# Fitting a minibinder to SpoVG

The surface that this 81-residue minibinder covers is a stretch of β-strands and loops, with a little helix, on the septation protein SpoVG from Bacteria candidate phyla.

Target: MQITEVKVFPAKENGRLKAYATIVFDNSFIIRDLKIIEGNKGHFVSMPSRRRKDGTFRDIVHPLNSETRQAIEDSVIKEYHNSVESV

Starting binder: SKKDYSLEDKNVYIYAFLDGDNVILAVEKKDGSAGYAIEVPESIKEKIIEALSADSDEEKRKLFLKYKDELIELFRKIVNQ

Backbone model:
């Protein structure tokens, strides 16, 4: 399963939320609403989540292994940096 | 910075910050295995804004420590699927 497209949408404000992202696997499956966050150790990527009735949050999509998690994060962060440099 | 705060706990970093009219709460595991971010519900938004508006880093820290367990609880179900 390969990431075949990444789109990055810059956040409106200058702050720790840098952008939202959309990824496509194999030109066939799309995941929306990933977030790119500036943490103390650098950028990280959060998966889409949904608020539960008890007020806690649950991700609705998540990678099942560290290799996939890293591939998503690397691809999204790379595209974010490319979009920042083109400005 | 002015409109954000970060707090270190045993296994996580916790971030609170503004994005326009939205308040964002984020948690990142120290081992790099996961990161989470949400737009906070209205029920806790006022608490986060109060804490971010404090006059000093010491007061921000006190307020965020006061709320820390509640903040972590919001992410509990994400981590424990």
């Amino acid at each position: 399963m390969q990431i075949t497209e990444v789109k990055v949408f810059p956040a409106k404000e200058n702050g720790r939320l840098k952008a939202y992202a959309t990824i496509v696997f194999d030109n066939s499956f799309i995941i929306r609403d990933l977030k790119i966050i500036e943490g103390n150790k650098g950028h990280f990527v959060s998966m889409p989540s949904r608020r539960r009735k008890d007020g806690t949050f649950r991700d609705i999509v998540h990678p099942l292994n560290s290799e996939t998690r890293q591939a998503i994060e690397d691809s999204v962060i790379k595209e974010y940096h490319n979009s920042v440099e083109s400005v | 910075s002015k409109k954000d705060y970060s707090l270190e706990d045993k296994n996580v970093y916790i971030y609170a910050f503004l994005d326009g009219d939205n308040v964002i709460l984020a948690v990142e595991k120290k081992d790099g295995s996961a990161g989470y971010a949400i737009e906070v519900p209205e029920s806790i938004k006022e608490k986060i804004i109060e804490a971010l508006s404090a006059d000093s880093d010491e007061e921000k820290r006190k307020l965020f420590l006061k709320y820390k367990d509640e903040l972590i609880e919001l992410f509990r179900k994400i981590v424990n699927q």

Nothing here is measured in a lab: every structure and outcome is a computed prediction. Substitutions are always in the binder.

## Candidate 1

Q: Tyr15, on strand 2, rests against target Arg16, Gly39, Asn40 and Phe44. Ser33 grazes target Arg69, and Ile38 meets target Phe57. What does Tyr15Asn + Ser33Trp + Ile38Leu do?

A: It is predicted to diminish binding sharply, leaving no reliable placement for the binder. Losing the broad tyrosine ring is one plausible cause.

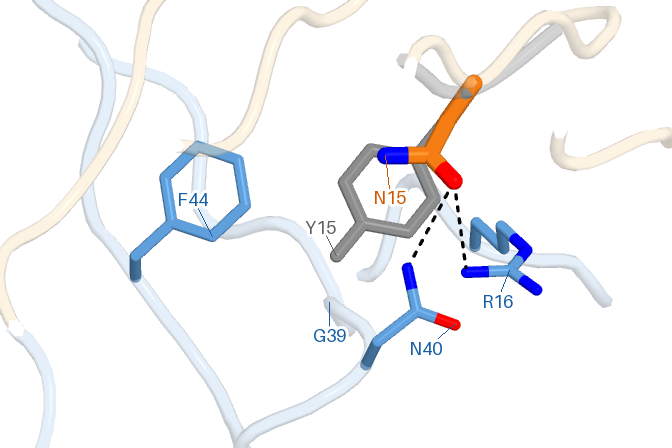
Tyr15Asn beside target Arg16, Gly39, Asn40 and Phe44, with the old side chain gray, the new orange and the target blue. Each close-up shows one of several predicted models, with close polar atoms joined by dashes; the text goes by what most predictions agree on, which may be fewer bonds.

## Candidate 2

Q: Glu39, on strand 4, only brushes target Phe57. How does Glu39Pro fare?

A: It is predicted to boost binding and becomes the best design so far. The pose shifts, proline settles against Phe57, and binder Asp19 reaches target Tyr20 and Lys35, although a salt bridge to target Arg16 is lost. A compact nonpolar ring probably suits the aromatic neighbor better than a carboxylate.

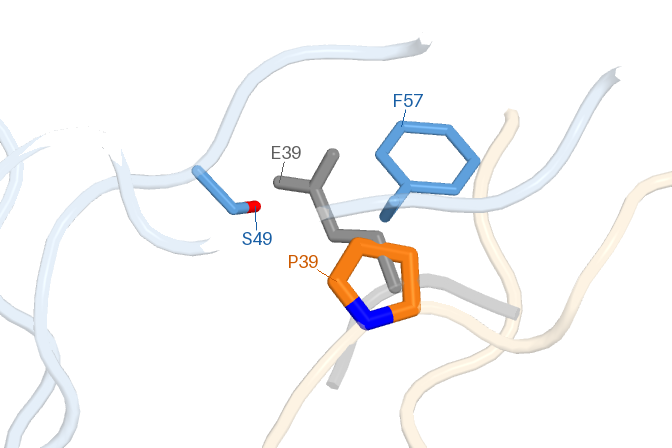
Glu39Pro near target Ser49 and Phe57, with the old binder laid onto the new pose.

## Candidate 3

Q: Tyr13 lies against target Asn40 and Lys41, Tyr15 hydrogen-bonds to the Asn40 backbone, and Ile38 contacts target Phe57 and Arg58. What follows from Tyr13Val + Tyr15Phe + Ile38Leu?

A: The trio is predicted to destabilize the complex severely. Val13 hardly reaches Asn40, Phe15 lacks the hydroxyl for the hydrogen bond, and Leu38 keeps only Phe57. Any of these losses could contribute.

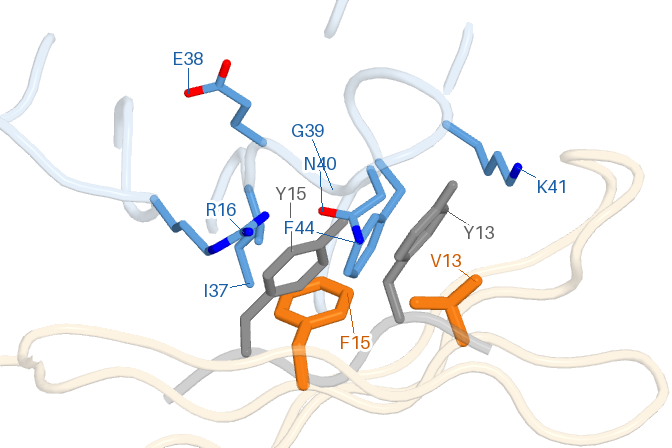
Tyr15Phe and Tyr13Val near target Arg16, Gly39, Asn40 and Lys41.

## Candidate 4

Q: Ser6 skims target Arg16, Asn22 skims target Phe57, and Gln81 hydrogen-bonds to target Arg58. What about Ser6Asp + Asn22Ile + Gln81Trp?

A: This is predicted to be damaging. Asp6 forms a salt bridge with Arg16, but neither Ile22 nor Trp81 holds a lasting contact. The new charge pair apparently cannot offset the other changes.

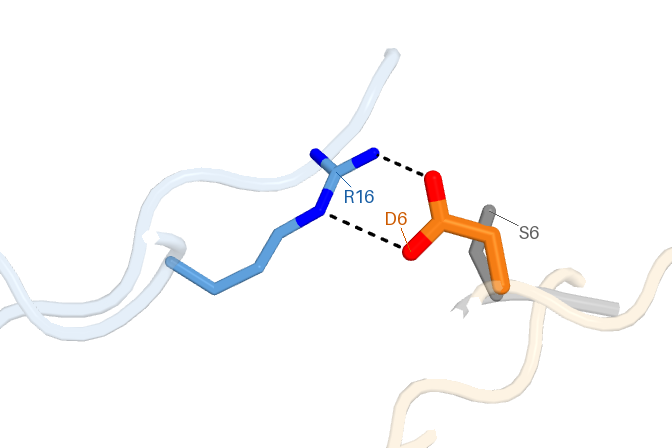
Ser6Asp beside target Arg16.

## Candidate 5

Q: Tyr13 leans on target Asn40 and Lys41, Ala26 on strand 3 sits against target Phe44, and Val40 grazes target Gly55 and Phe57. How does Tyr13Met + Ala26Val + Val40Leu perform?

A: Predicted binding is greatly diminished, and no dependable pose emerges. Valine may crowd Phe44, or methionine may be a poor stand-in for a flat ring.

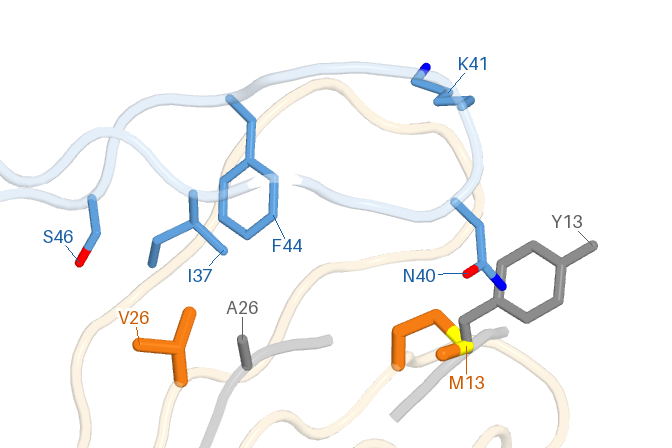
Ala26Val and Tyr13Met near target Ile37, Asn40, Lys41 and Phe44.

## Candidate 6

Q: Ile24 lightly touches target Lys35, Ile38 meets target Phe57 and Arg58, and Pro41 meets target Thr56. What comes of Ile24Ser + Ile38Pro + Pro41Ala?

A: The set is predicted to be highly damaging, with no trustworthy arrangement of the chains. All three remove nonpolar surface, and proline at 38 might also distort strand 4.

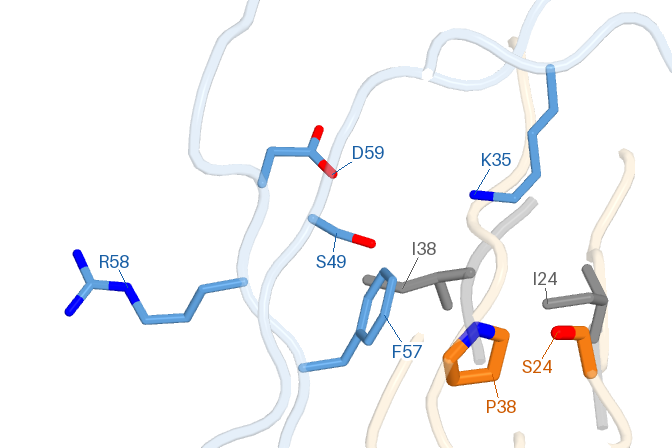
Ile38Pro and Ile24Ser near target Lys35, Phe57 and Arg58.

## Candidate 7

Q: Ser6 brushes target Arg16, Tyr13 covers target Asn40 and Lys41, and Ala37 just reaches target Ile37, Phe44 and Ser46. What does Ser6Phe + Tyr13Ser + Ala37Thr bring?

A: It is predicted to destabilize the complex greatly, and the binder's position becomes uncertain. Removing the Tyr13 ring is a reasonable suspect, though added bulk at 6 or 37 could matter.

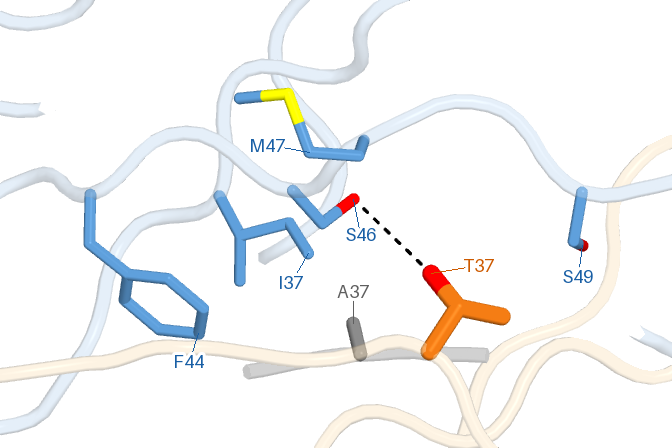
Ala37Thr near target Ile37, Phe44 and Ser46.

## Candidate 8

Q: Asp4, in a loop, skims target Gly15 and Arg16, while Val12 and Ala16 on strand 2 make no steady target contact. How does Asp4Glu + Val12Ala + Ala16Leu turn out?

A: The combination is predicted to be advantageous, and all three carry forward. Binder Lys30 regains a backbone hydrogen bond to target Lys41, but the substituted residues add no contacts, so the cause is unclear.

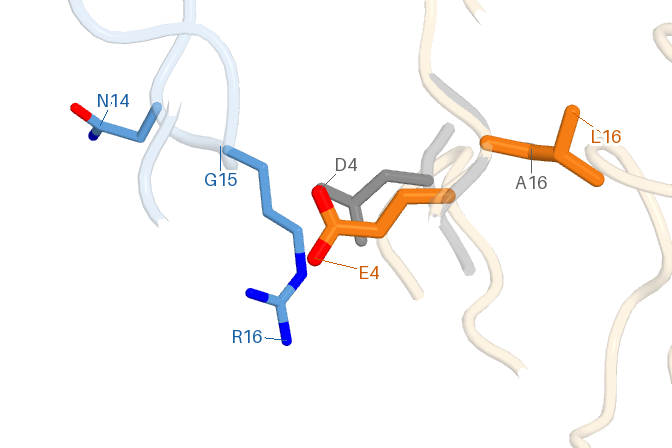
Asp4Glu and Ala16Leu, with target Asn14, Gly15 and Arg16.

## Candidate 9

Q: Glu28 hydrogen-bonds to the backbone of target Asn40 and Lys41, Tyr36 grazes target Phe44, and Glu42 pairs with target Arg51 and bonds to the Gly55 backbone. What happens with Glu28Thr + Tyr36Lys + Glu42Ile?

A: A steep drop in binding is predicted. The pose shifts, Thr28 keeps only Phe44, and Ile42 loses its contacts. Lys36 forms a salt bridge with target Asp59, but losing two polar anchors probably outweighs it.

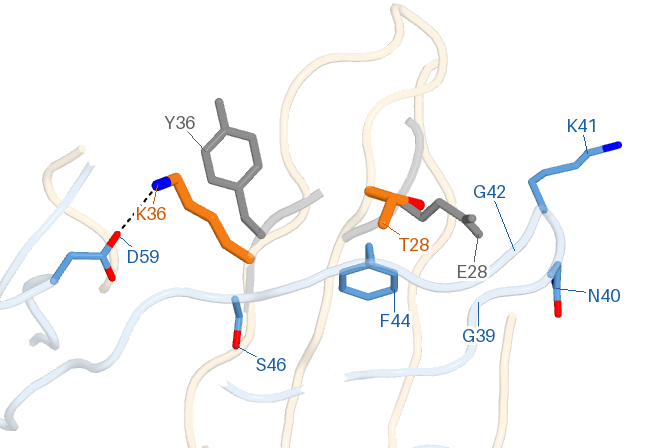
Glu28Thr and Tyr36Lys near target Asn40, Lys41, Phe44 and Asp59.

## Candidate 10

Q: Tyr36, on strand 4, has marginal contact with target Phe44, while loop residue Asp55 and helical Phe75 have no lasting contacts. What is the effect of Tyr36Lys + Asp55Lys + Phe75Tyr?

A: It is predicted to stabilize the complex, giving a new best design so far. Lys36 only brushes Phe44 and target Asp59, and the others stay out of contact. Charge attraction may help, but no single substitution can be credited.

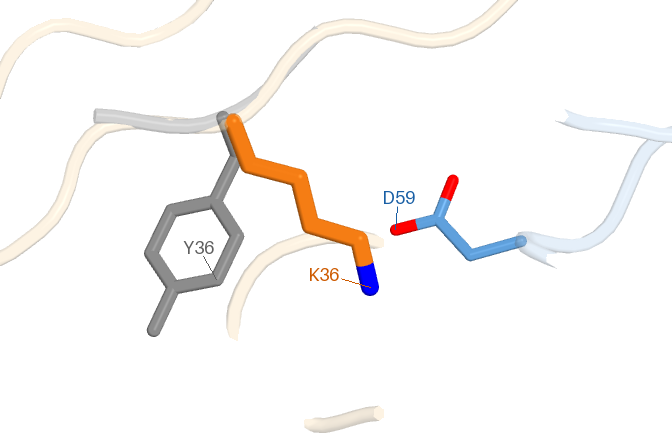
Tyr36Lys beside target Asp59.

## Candidate 11

Q: Tyr15 hydrogen-bonds to target Asn40 and lies against target Arg16, while Pro39 and Pro41 meet target Phe57 and Thr56, respectively. How does Tyr15Arg + Pro39Phe + Pro41Lys do?

A: It is predicted to be very damaging, and no credible pose remains. Arg15 could repel Arg16, and replacing both prolines may loosen the segment facing Phe57.

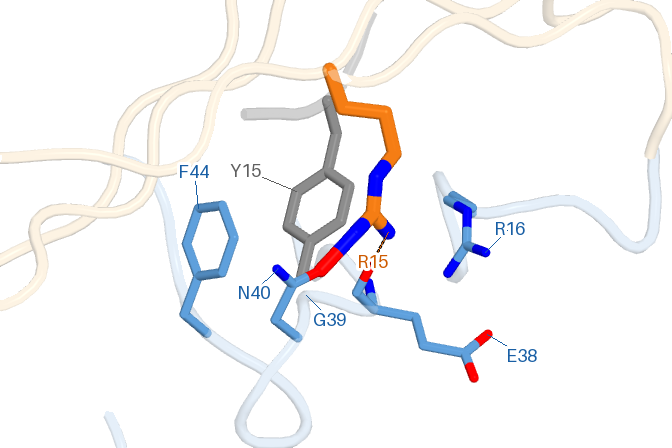
Tyr15Arg near target Arg16, Gly39, Asn40 and Phe44.

## Candidate 12

Q: Tyr15 bonds to target Asn40 and touches target Phe44, Lys29 skims target Lys41, and Pro39 rests on target Phe57. Where does Tyr15Phe + Lys29Leu + Pro39Glu lead?

A: Binding is predicted to diminish markedly. Phe15 loses the hydrogen bonds and the Phe44 contact, Leu29 still only skims Lys41, and Glu39 scarcely reaches Phe57. Undoing the proline probably contributes, as may the missing hydroxyl.

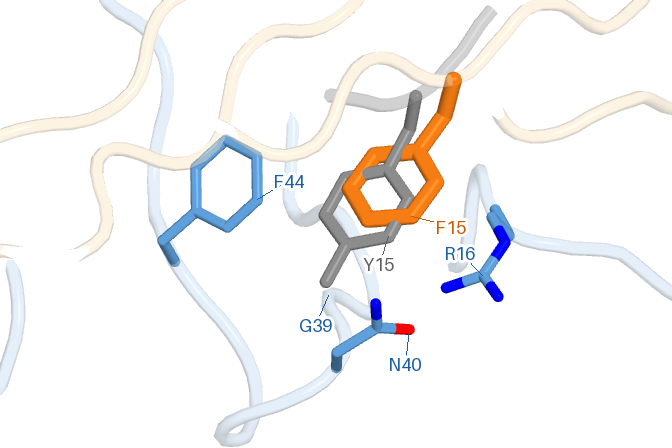
Tyr15Phe near target Arg16, Gly39, Asn40 and Phe44.

## Candidate 13

Q: Ile38 nestles among target Ser49, Phe57 and Arg58, while Lys10 and Ile78 have no steady contacts. What results from Lys10Glu + Ile38Val + Ile78Leu?

A: The candidate is predicted to destabilize the complex. Val38 retains only Phe57, and binder Glu42 lets go of target Arg51 and Gly55. The shorter side chain may underfill this patch.

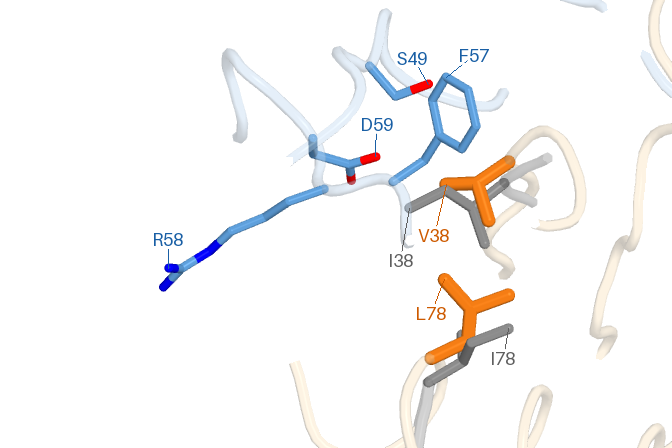
Ile38Val and Ile78Leu, with target Ser49, Phe57 and Arg58.

## Candidate 14

Q: Tyr13 and Glu28 both engage target Asn40 and Lys41, and Val40 grazes target Phe57. What does Tyr13Phe + Glu28Gln + Val40Ile change?

A: A large loss of binding is predicted. Ile40 loses its light touch, yet Phe13 and Gln28 keep their contacts, and Gln28 adds a backbone bond to target Gly42. A few contacts fade elsewhere, but that hardly explains the size; losing negative charge near Lys41 might matter.

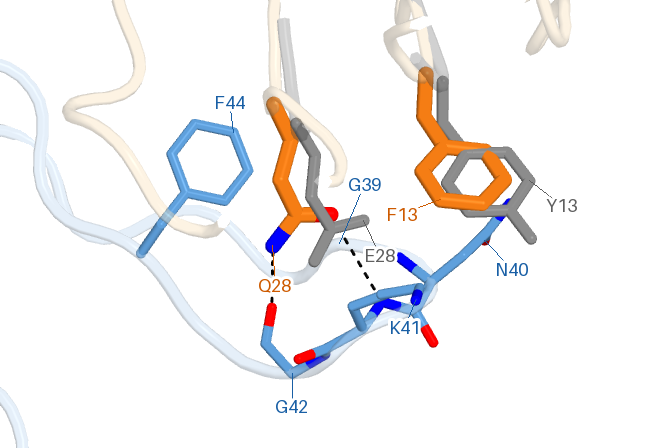
Glu28Gln and Tyr13Phe near target Asn40, Lys41, Gly42 and Phe44.

## Candidate 15

Q: Tyr15 bonds to target Asn40, Asp19 bonds to target Tyr20 and pairs with target Lys35, and Ala34 touches target Arg69. How does Tyr15Ala + Asp19Glu + Ala34Met compare?

A: It is predicted to be strongly damaging. Ala15 reaches only target Arg16, Glu19 loses Lys35, and binder Phe17 slips from target Leu17 and Ile37. Met34 adds target Met47 and Pro63, apparently too little to compensate.

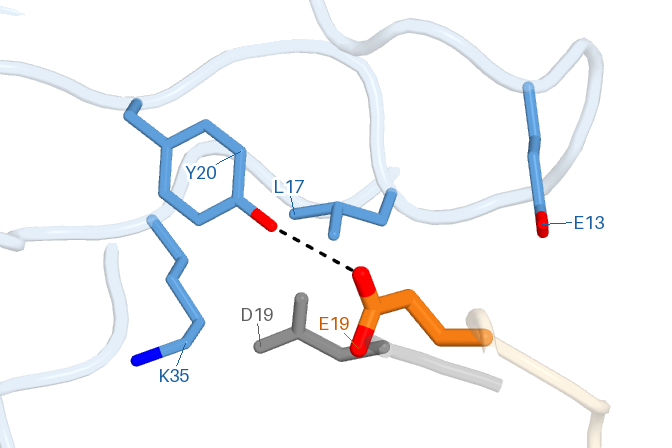
Asp19Glu near target Leu17, Tyr20 and Lys35.

## Candidate 16

Q: Pro39 sits against target Phe57. What does Pro39Leu do alone?

A: It is predicted to diminish binding greatly. Leucine only grazes Phe57, and binder Asp19 loses its salt bridge with target Lys35. Since glutamate also trails proline here, ring shape or backbone rigidity probably matters more than hydrophobicity alone.

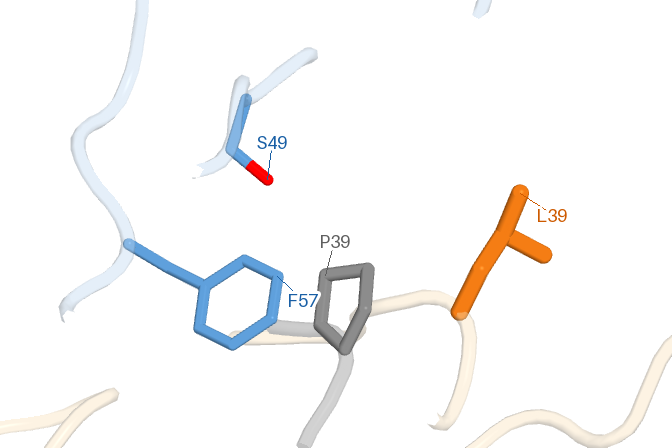
Pro39Leu near target Ser49 and Phe57.

## Candidate 17

Q: Asn22, on strand 3, makes glancing contact with target Phe57. What about Asn22Ala?

A: It is predicted to be tolerated, with essentially no change, and is not carried forward. The contact disappears, suggesting that it contributes little.

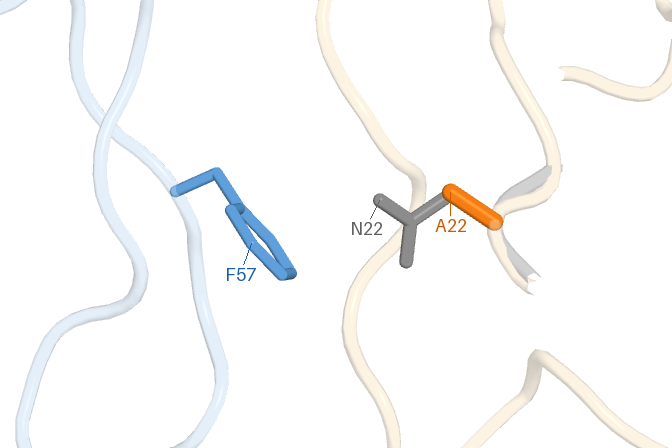
Asn22Ala beside target Phe57.

## What the target wants

The best design overall is candidate 10, carrying Asp4Glu + Val12Ala + Ala16Leu + Tyr36Lys + Glu39Pro + Asp55Lys + Phe75Tyr. It is predicted to bind far better than the start, with a confidently modelled interface.

Final binder: SKKEYSLEDKNAYIYLFLDGDNVILAVEKKDGSAGKAIPVPESIKEKIIEALSAKSDEEKRKLFLKYKDELIELYRKIVNQ

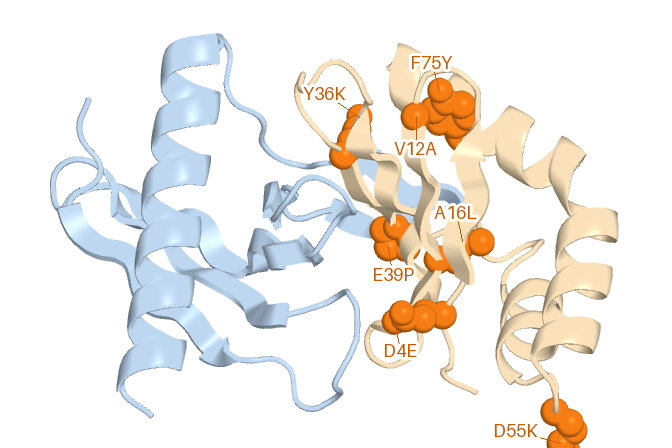
The final complex, with the target pale blue, the binder pale orange and side chains that differ from the start as orange spheres.

The predictions favor proline at binder position 39 against target Phe57, the one preference isolated by single substitutions. The rest is inferred from contacts and grouped changes.

Around the target's Gly39–Lys41 loop, they favor binder Tyr13, Tyr15 and Glu28, which combine broad rings with hydrogen bonds to the backbone. Binder Phe17 and a small Ala26 cover the nonpolar patch of target Leu17, Ile37 and Phe44, while binder Ile38 fills the space by target Ser49, Phe57 and Arg58. Acidic binder residues suit the target's positive charges: Asp19 for Lys35, and Glu42 for Arg51.

The models argue against replacing Pro39 or either tyrosine, shortening Ile38, or giving up these acidic anchors for a new salt bridge elsewhere.